Interviewer: The binder covers a mostly loop-built surface of an archaeal hydroxyacylglutathione hydrolase, edged by short helical stretches.

The target sequence is: MKVHQLEVGGMQNFTYILEDERTSEAVIIDPSWDLDVILEVVEKNNLKIKYVINTHHHFDHTIGNEAVVKKTNSKIIQHKASTLKNDMTVSDGDTIRFGNSELAVFHTPGHSEDSICLIGDGKIFTGDTLFVGNCGRIDLPGGSARKLYHSLVDVISKLDENLLLYPGHNYGNSPTSTIGREKKTNFVLQPRTEDEFLEFMSSD

The starting antibody Fv is: VH: EVQLLESGGGLVQPGGSLRLTCATSGFKTRYAILSWVRQAPGKGLEWVSSYSVQYGNKYYADSVKGRFTISRDNSKSTLSLHMNSLRAEDSALYFCAKNGSDPDRFFTLESWGQGTLVTVSS VL: DIQMTQSPSTLSASVGDRVTITCRASQSIYKFLAWYQQKPGKAPKLLIYTASSLQSGVPSRFSGSGSGTEFTLTISSLQPDDFATYYCQHALNYPITFGQGTKVEIK

This is the structural model for those sequences.
């Protein structure tokens, strides 16, 4: 599975195009701004876009959905808690397949109720749940520090430490990382109780 | 009540430097986005720079990139704009602003200070 | 960069008039447009966000409409307090840009 990591727009978003190299079937994760840049990669590599997958519903991760679907005739996949227009919903433990590639879905609420992580081919796409050196904010509608704690501790921290981390924004000191590196260096993954985490996230 | 108070403006020669500050109060700052907007005499509004407090991200208008630096001192609740290599066209009233707190208003300037005047003249 | 163009640049009106100001974006900004009022010697004041939503404390005679690339600000019955300069601003992403302003003057 080949990853095209595209930094797009004015909010340092990462849009991902995941290519199954055997079939040229592909998915787009979180199409944002700069549609011309996104579509240039699709056309240059002769990709057949099967799905648009949104890690969550926020507008900077979904703003390109309609235009991409119109241009590529792809289907939109979102977590079942999303309130946006979609063609298919997924839940924790589901698998998304394209060509010979697959992504396992992990429900990781906290930044938003519909937040998911996608895992395949030794890679994890974390949206706004986990960044290099930080995590998603929890103060927007549908955000929860308590849910984020459990997503980080009960799901993320237990994953294979060798997974390559692909975040939703370029907010760290590098565009990628590993789960193992983040467990050592990211303050949000340091061991603490739920109450300690809630206090930490509520401080100004 | 949100309060934003700018200071540090003045007269400076071309090529000089100034540091503007904005004292902030009356809101929780962890997730705040804070901005500088300027207005040349008799002219319109021009966005200069924004700062995301949570992630420390810094955004600049092309006209000031490489010359201006935005920063925040969380312990003093102050936003700063360090202006270097000043030019005549940088002469303006400089406003500090707080961006909206909701996703549909992150780029909307909800609250404004009264401004501090910068004059770049030989 | 997204360019914002306002018209007219200057508008003369009397108290009680219906005033309409237009704003065009160089590309679609969806609904992400803000309107500001600025009086001489004062800071700008937010009137409208997301094209049509009225900011708290703003009189109901102000309204906004539009989406995509075309937007309007309407004052249904102009009051003495409304003689000011009005700016539109796209609120989609960075860089933030403003229209050049519309000065509303007493006739």
């Amino acid at each position: 599975m080949k990853v095209h990591q595209l930094e797009v727009g004015g909010m340092q978003n990462f849009t991902y195009i995941l290519e199954d190299e055997r079939t040229s079937e592909a998915v787009i994760i979180d199409p944002s701004w700069d549609l011309d840049v996104i579509l240039e990669v699709v056309e240059k590599n002769n990709l057949k876009i099967k799905y648009v997958i949104n890690t969550h519903h926020h507008f900077d991760h979904t703003i390109g959905n309609e235009a991409v679907v119109k241009k590529t005739n792809s289907k939109i996949i979102q977590h079942k808690a999303s309130t946006l227009k979609n063609d298919m919903t997924v839940s924790d433990g589901d698998t998304i397949r394209f060509g010979n590639s697959e992504l396992a879905v992990f429900h990781t609420p906290g930044h938003s109720e519909d937040s998911i992580c996608l895992i395949g081919d030794g890679k994890i796409f974390t949206g706004d749940t986990l960044f290099v050196g930080n995590c998603g904010r929890i103060d927007l509608p549908g955000g929860s520090a308590r849910k984020l704690y459990h997503s980080l501790v009960d799901v993320i921290s237990k994953l294979d430490e060798n997974l390559l981390l692909y975040p939703g924004h370029n907010y760290g000191n590098s565009p990628t990382s590993t789960i193992g590196r983040e467990k050592k260096t990211n303050f949000v993954l340091q061991p603490r109780t739920e109450d300690e985490f809630l206090e930490f996230m509520s401080s100004d | 009540e949100v309060q934003l108070l700018e200071s540090g403006g003045g007269l400076v020669q071309p090529g000089g430097s100034l540091r503007l500050t904005c004292a902030t109060s009356g809101f929780k700052t962890r997730y705040a986005i804070l901005s500088w907007v300027r207005q040349a005499p008799g002219k319109g509004l021009e966005w200069v720079s924004s700062y995301s407090v949570q992630y420390g991200n810094k955004y600049y208008a092309d006209s000031v990139k490489g010359r201006f630096t935005i920063s925040r001192d969380n312990s003093k609740s102050t936003l700063s704009l360090h202006m270097n290599s000043l030019r005549a066209e940088d002469s303006a009233l400089y406003f500090c602003a707080k961006n909206g707190s909701d996703p549909d208003r992150f780029f909307t300037l909800e609250s404004w200070g009264q401004g501090t005047l910068v004059t770049v003249s030989s | 960069d997204i360019q914002m163009t306002q018209s007219p640049s200057t508008l003369s009106a009397s108290v009680g008039d219906r005033v309409t100001i237009t704003c065009r974006a160089s590309q679609s900004i969806y609904k992400f447009l803000a309107w500001y009022q600025q009086k001489p010697g004062k800071a700008p004041k937010l009137l409208i966000y997301t094209a049509s939503s009225l900011q708290s404390g703003v009189p109901s005679r102000f309204s906004g409409s539009g989406s995509g690339t075309e937007f309007t600000l309407t004052i249904s019955s102009l009051q003495p307090d409304d003689f000011a300069t009005y700016y539109c601003q796209h609120a989609l992403n960075y860089p933030i840009t403003f229209g050049q302003g519309t000065k509303v003057e007493i006739k």

What lies on that surface?

Designer: The target offers a hydrophobic patch around Met11, Trp33 and Phe59, a loop from Phe131 to Pro141 with Tyr171 nearby, and a tail ending at Asp204. Numbering is sequential along each chain, and binder residues carry a heavy-chain or light-chain label. All structures and binding effects here are computed estimates that only experiments could confirm.

Interviewer: Heavy-chain Arg30, in CDR-H1, lies against target Met201 and hydrogen-bonds to the tail's backbone. Does R30D retain, exceed or fall short of the starting design's binding?

Designer: It is predicted to fall far short, and no reliable binding pose emerges. Aspartate probably lacks the reach and the hydrogen-bond donors, and it may repel target Asp204.

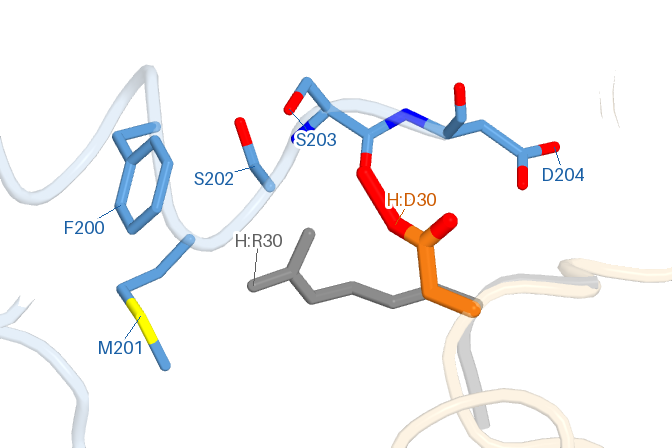
Heavy-chain R30D beside target Phe200 to Asp204, with the old side chain gray, the new one orange and target residues blue. Here and below, any dashes link polar atoms that lie close in one sampled model; the text follows the consensus of the predictions, so the two can differ.

Interviewer: Heavy-chain Tyr55, in CDR-H2, contacts target Phe131, Asn134 and Tyr171 and hydrogen-bonds to the backbone of Cys135 and Arg137. Heavy-chain Phe106, in CDR-H3, rests on target Arg137 and Leu140. With Y55K and F106M, is the complex more or less stable?

Designer: Less stable, as modelled. The lysine keeps Tyr171 and bonds to the backbone of target Asn170, while the methionine moves to Met11. Neighbouring contacts rearrange too. Losing the tyrosine's hydrogen bonds may matter, but the two effects are entangled.

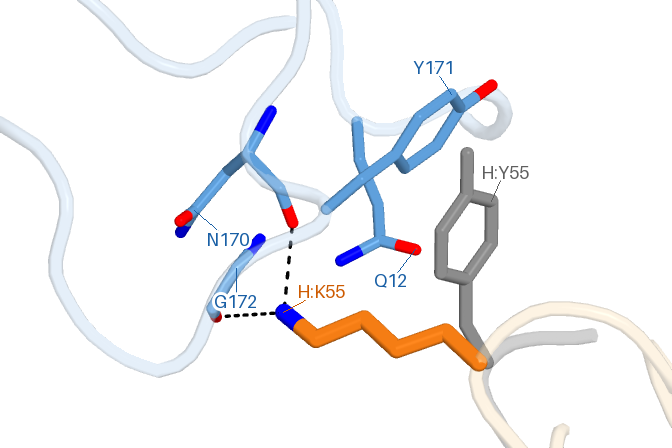
Heavy-chain Y55K near target Gln12, Asn170 and Tyr171, with the old binder laid onto the new pose.

Interviewer: Heavy-chain Phe27 only grazes target Asp204, while heavy-chain Arg30 holds the tail. Summarise the consequence of F27Y with R30N.

Designer: Reduced predicted binding. The tyrosine remains marginal. The asparagine keeps the backbone bond to Asp204 but loses Met201 and Ser203, which makes its shorter reach the likelier cause.

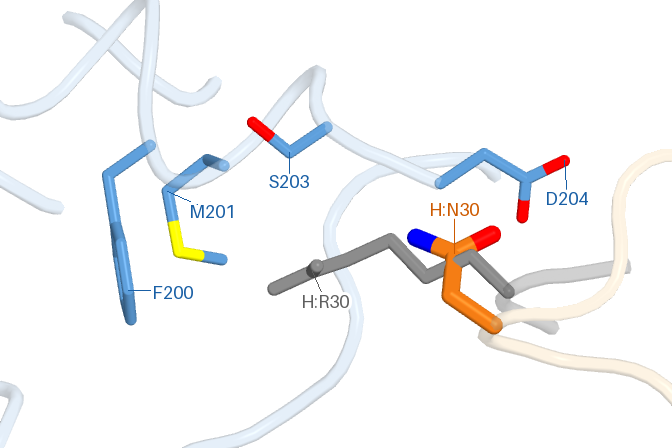
Heavy-chain R30N with target Phe200, Met201, Ser203 and Asp204.

Interviewer: Light-chain Tyr94, in CDR-L3, sits against target Gly10. What does Y94R do to affinity?

Designer: It leaves predicted affinity about the same, so the baseline, our best design so far, stands. Arginine keeps the contact and adds a bond to Gly10's backbone. An aromatic ring seems optional here.

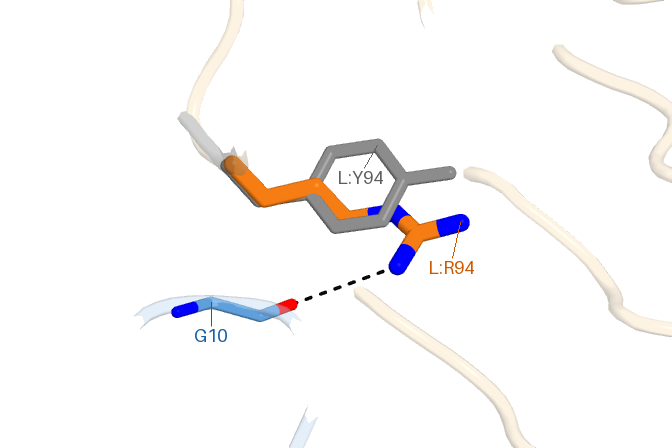
Light-chain Y94R beside target Gly10.

Interviewer: Back to heavy-chain Tyr55, between target Phe131 and Tyr171. Does Y55E alone reduce affinity?

Designer: Yes, predicted affinity decreases. Glutamate keeps only Tyr171, and heavy-chain Asn57 and Tyr59 also lose packing. The site seems to suit a ring that fills space and carries a hydroxyl to the target's backbone.

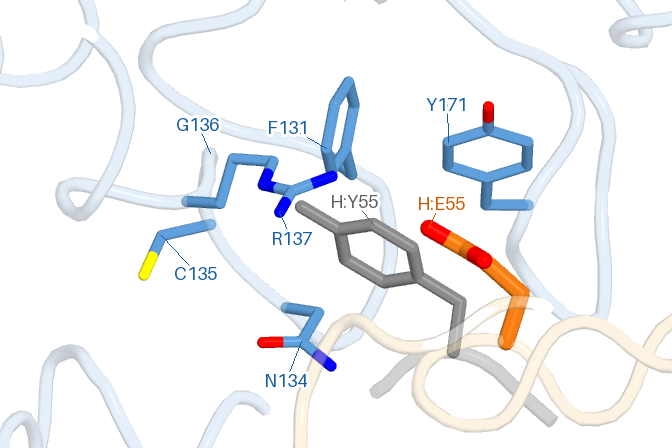
Heavy-chain Y55E with target Phe131, Asn134 to Arg137, and Tyr171.

Interviewer: Heavy-chain Phe106 covers target Arg137 and Leu140, and light-chain Tyr30, in CDR-L1, touches target Ile63. How does a variant with F106D and Y30M fare?

Designer: It fares worse in the prediction. The aspartate forms a salt bridge with Arg137 but leaves Leu140, and the methionine keeps Ile63. The new charge pair apparently cannot offset what one or both substitutions cost.

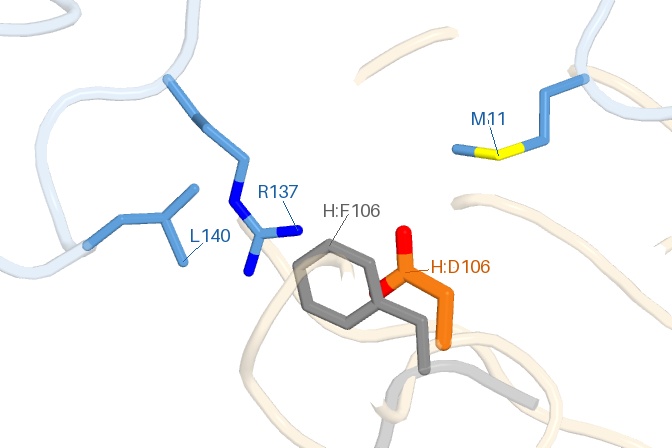
Heavy-chain F106D with target Met11, Arg137 and Leu140.

Interviewer: Heavy-chain Tyr31 lies along target Arg137, Ile138 and Asp139, with a backbone bond to Arg137. How does Y31R compare with the baseline's binding?

Designer: It is expected to fall far short, with no dependable docking arrangement. A flat ring probably fits this loop better than a flexible side chain that brings positive charge near Arg137.

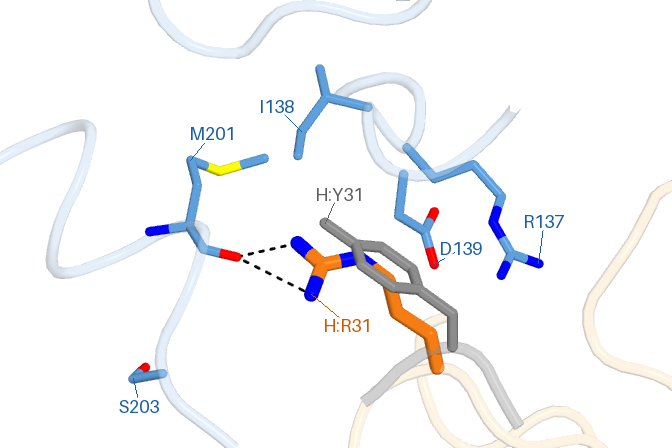
Heavy-chain Y31R with target Arg137 to Asp139, Met201 and Ser203.

Interviewer: Suppose heavy-chain Y31R comes with light-chain F32Q and L92G, where the old residues touch target Phe59 and Trp33, respectively. Is that complex more or less stable?

Designer: Far less stable, by prediction, and again the pose is uncertain. Y31R does that by itself, so this says little about the light-chain substitutions.

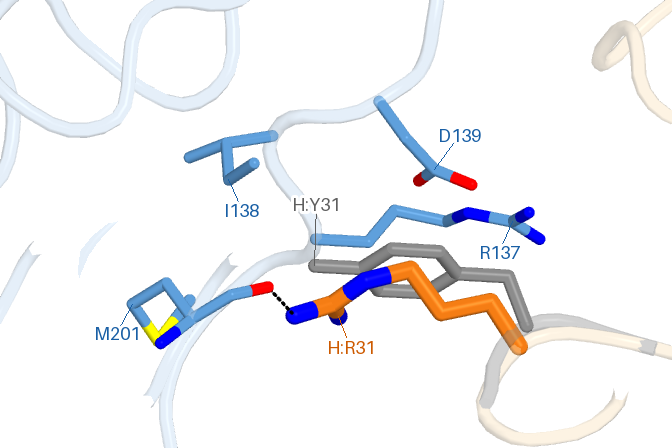
Heavy-chain Y31R with target Arg137 to Asp139 and Met201.

Interviewer: Heavy-chain Pro103, in CDR-H3, rests against target Leu140. What is the consequence of P103E?

Designer: Enhanced predicted binding, and this becomes the baseline. Glutamate hydrogen-bonds to target His58 and lies against both it and Phe59. Its length and polar tip plausibly reach partners that proline cannot.

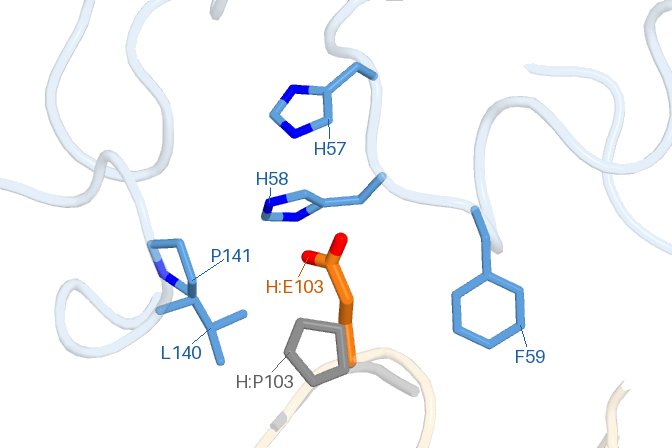
Heavy-chain P103E with target His57 to Phe59, Leu140 and Pro141.

Interviewer: Heavy-chain Phe27 skims target Asp204, and light-chain Phe32 meets target Phe59. What do F27H and F32W do to affinity?

Designer: Computed affinity hardly moves, and neither is kept. The histidine has no lasting target contact, and the tryptophan still meets Phe59. The larger ring seems to fit without adding much.

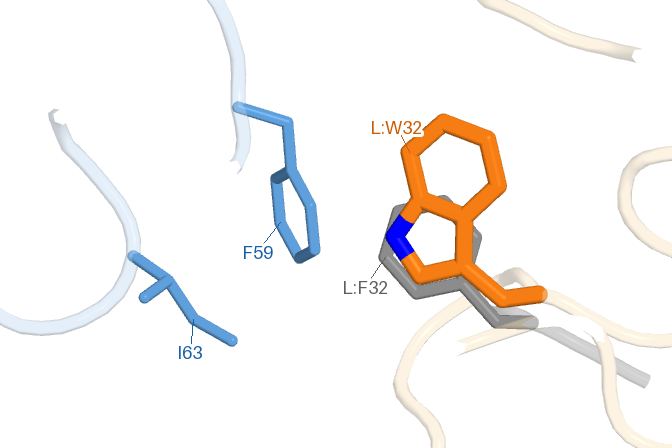
Light-chain F32W with target Phe59 and Ile63.

Interviewer: Heavy-chain Gln54 touches target Arg137, while light-chain Asn93 brushes target Gly10 and Trp33. Do Q54M and N93D reduce affinity?

Designer: No, predicted affinity increases, and both join the baseline. The methionine lies against Cys135 and Arg137, and its backbone bonds to Asn134. The aspartate settles against Gly10 and Trp33 and bonds to the backbone of Gly10 and Met11. Either closer fit could account for the gain.

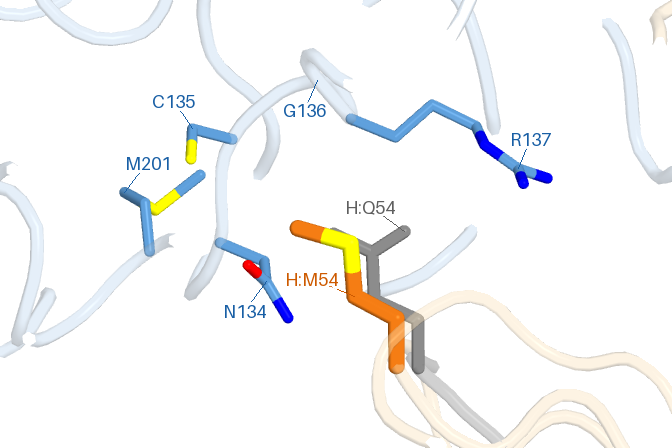
Heavy-chain Q54M with target Asn134 to Arg137 and Met201.

Interviewer: Heavy-chain Asp102 is at the fringe of target Leu140 and Pro141, and heavy-chain Phe107 contacts target Met11. How does D102K with F107Y fare?

Designer: Worse, as computed. The lysine only skims Leu140 and the tyrosine keeps Met11, so the contacts don't explain the drop.

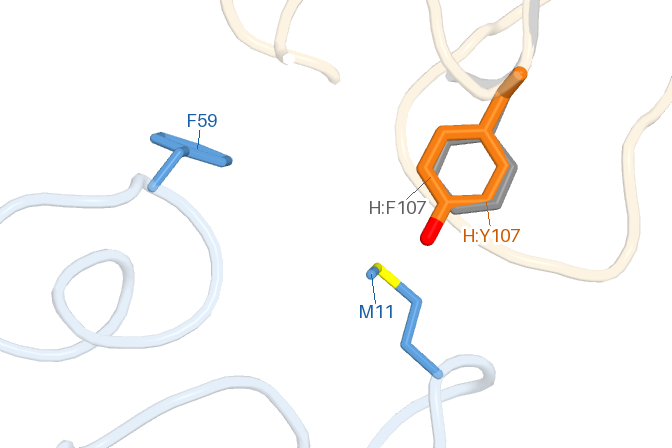
Heavy-chain F107Y with target Met11 and Phe59.

Interviewer: Heavy-chain Arg30 now rests on target Phe200 and Met201. Light-chain Tyr30 touches target Ile63, and light-chain Leu92 grazes target Trp33, Phe59 and Ile63. Does heavy-chain R30N with light-chain Y30R and L92M match, exceed or fall short of the baseline?

Designer: Predicted binding falls short. The new arginine keeps Ile63, and the methionine sits more firmly on Trp33 and Ile63. The asparagine shifts to Ser203, abandoning Phe200 and Met201. That fits the earlier losses at this position, though it isn't isolated here.

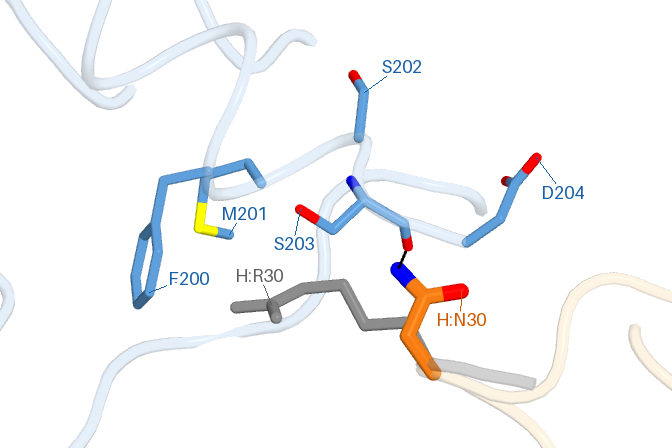
Heavy-chain R30N with target Phe200 to Asp204.

Interviewer: Heavy-chain Ser52 has no regular target contact, heavy-chain Phe106 covers target Arg137 and Leu140, and light-chain Tyr94 meets target Gly10. Do S52E, F106P and Y94M make the complex more or less stable?

Designer: More stable in the model, so all three enter the baseline. The glutamate just reaches Met11 and Tyr171, the proline only brushes Arg137, and the methionine touches Gly10 and Met11. Heavy-chain Arg105 gains target Trp33 and Phe59, and heavy-chain Tyr59 gains Met11. Meanwhile heavy-chain Glu103 loses His58, and heavy-chain Asn57 loses its bond to Gln12. Proline may reshape CDR-H3, but no single substitution can take the credit.

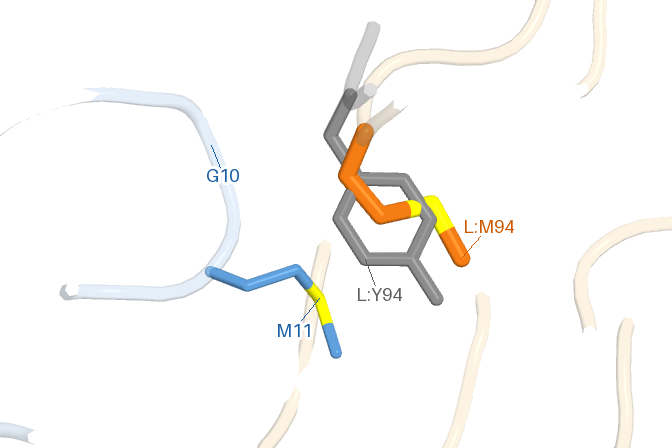
Light-chain Y94M with target Gly10 and Met11.

Interviewer: Heavy-chain Phe27 is still in only glancing contact with target Asp204. Summarise the effect of F27Y alone.

Designer: Essentially unaltered predicted binding, so it isn't kept. Tyrosine is just as peripheral, which supports R30N as the cause of the earlier loss when the two were paired.

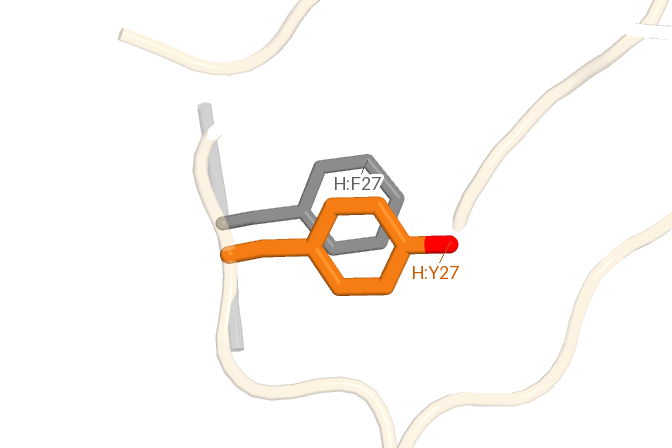
Heavy-chain F27Y, with no target residue close enough to be drawn.

Interviewer: Heavy-chain Tyr31 and Tyr55 hold the target's Arg137 loop, with Tyr31 also bonding to Met201's backbone. Heavy-chain Tyr59 contacts target Met11 and hydrogen-bonds to Gln12. What do Y31H, Y55R and Y59S do to affinity?

Designer: They reduce predicted affinity sharply, leaving no trustworthy pose. Removing so much aromatic surface and hydrogen bonding probably undermines the interface, though each substitution's share is unknown.

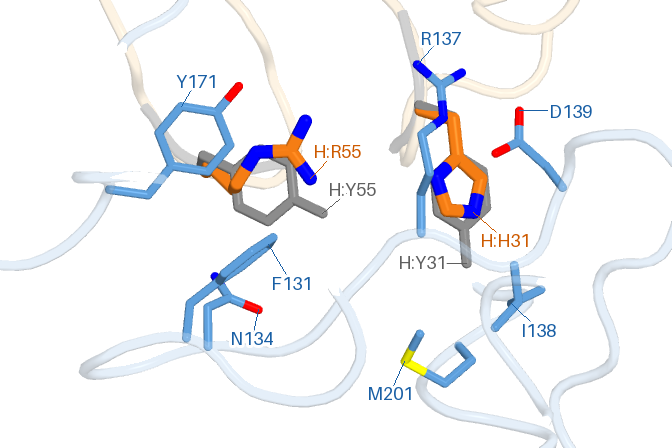
Heavy-chain Y55R and Y31H near target Phe131, Arg137 and Tyr171, with the variant laid onto the earlier design's pose.

Interviewer: Which design comes out best overall?

Designer: The one with heavy-chain S52E, Q54M, P103E and F106P and light-chain N93D and Y94M. It has a confidently modelled interface and is predicted to bind far better than the start.

Its sequence is: VH: EVQLLESGGGLVQPGGSLRLTCATSGFKTRYAILSWVRQAPGKGLEWVSSYEVMYGNKYYADSVKGRFTISRDNSKSTLSLHMNSLRAEDSALYFCAKNGSDEDRPFTLESWGQGTLVTVSS VL: DIQMTQSPSTLSASVGDRVTITCRASQSIYKFLAWYQQKPGKAPKLLIYTASSLQSGVPSRFSGSGSGTEFTLTISSLQPDDFATYYCQHALDMPITFGQGTKVEIK

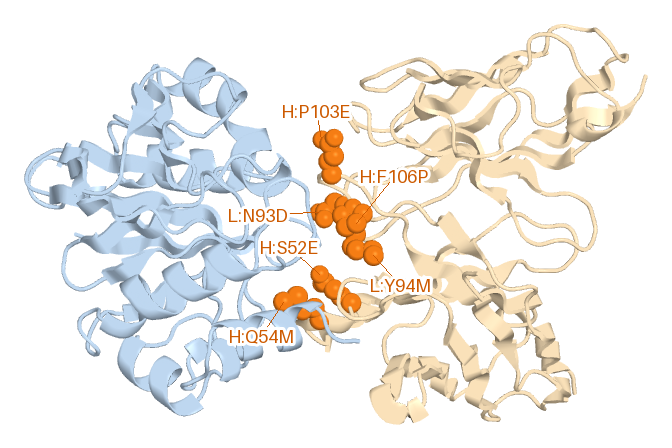
The whole final complex, with the target pale blue, the binder pale orange and side chains that differ from the start as orange spheres.

Interviewer: What does this target want from a binder?

Designer: The predictions favor tyrosines at heavy-chain 31 and 55 against the target's Arg137 loop, and a long arginine at heavy-chain 30 against Phe200 and Met201. They favor glutamate at heavy-chain 103, although its partner shifts from target His58 to Pro141, so that hydrogen bond seems dispensable.

With the evidence coming only from combinations, they also favor methionine at heavy-chain 54, aspartate at light-chain 93 by target Gly10, and heavy-chain Glu52 and Pro106 together with light-chain Met94. In that setting, heavy-chain Arg105 covers target Trp33 and Phe59 and forms a salt bridge with Asp60.

Heavy-chain 27 and light-chain 94 appear tolerant, and light-chain 32 seems to accept either phenylalanine or tryptophan. The predictions argue against shortening heavy-chain Arg30, placing charged side chains at heavy-chain 31 or 55, and assuming that an added hydrogen bond or salt bridge will improve binding.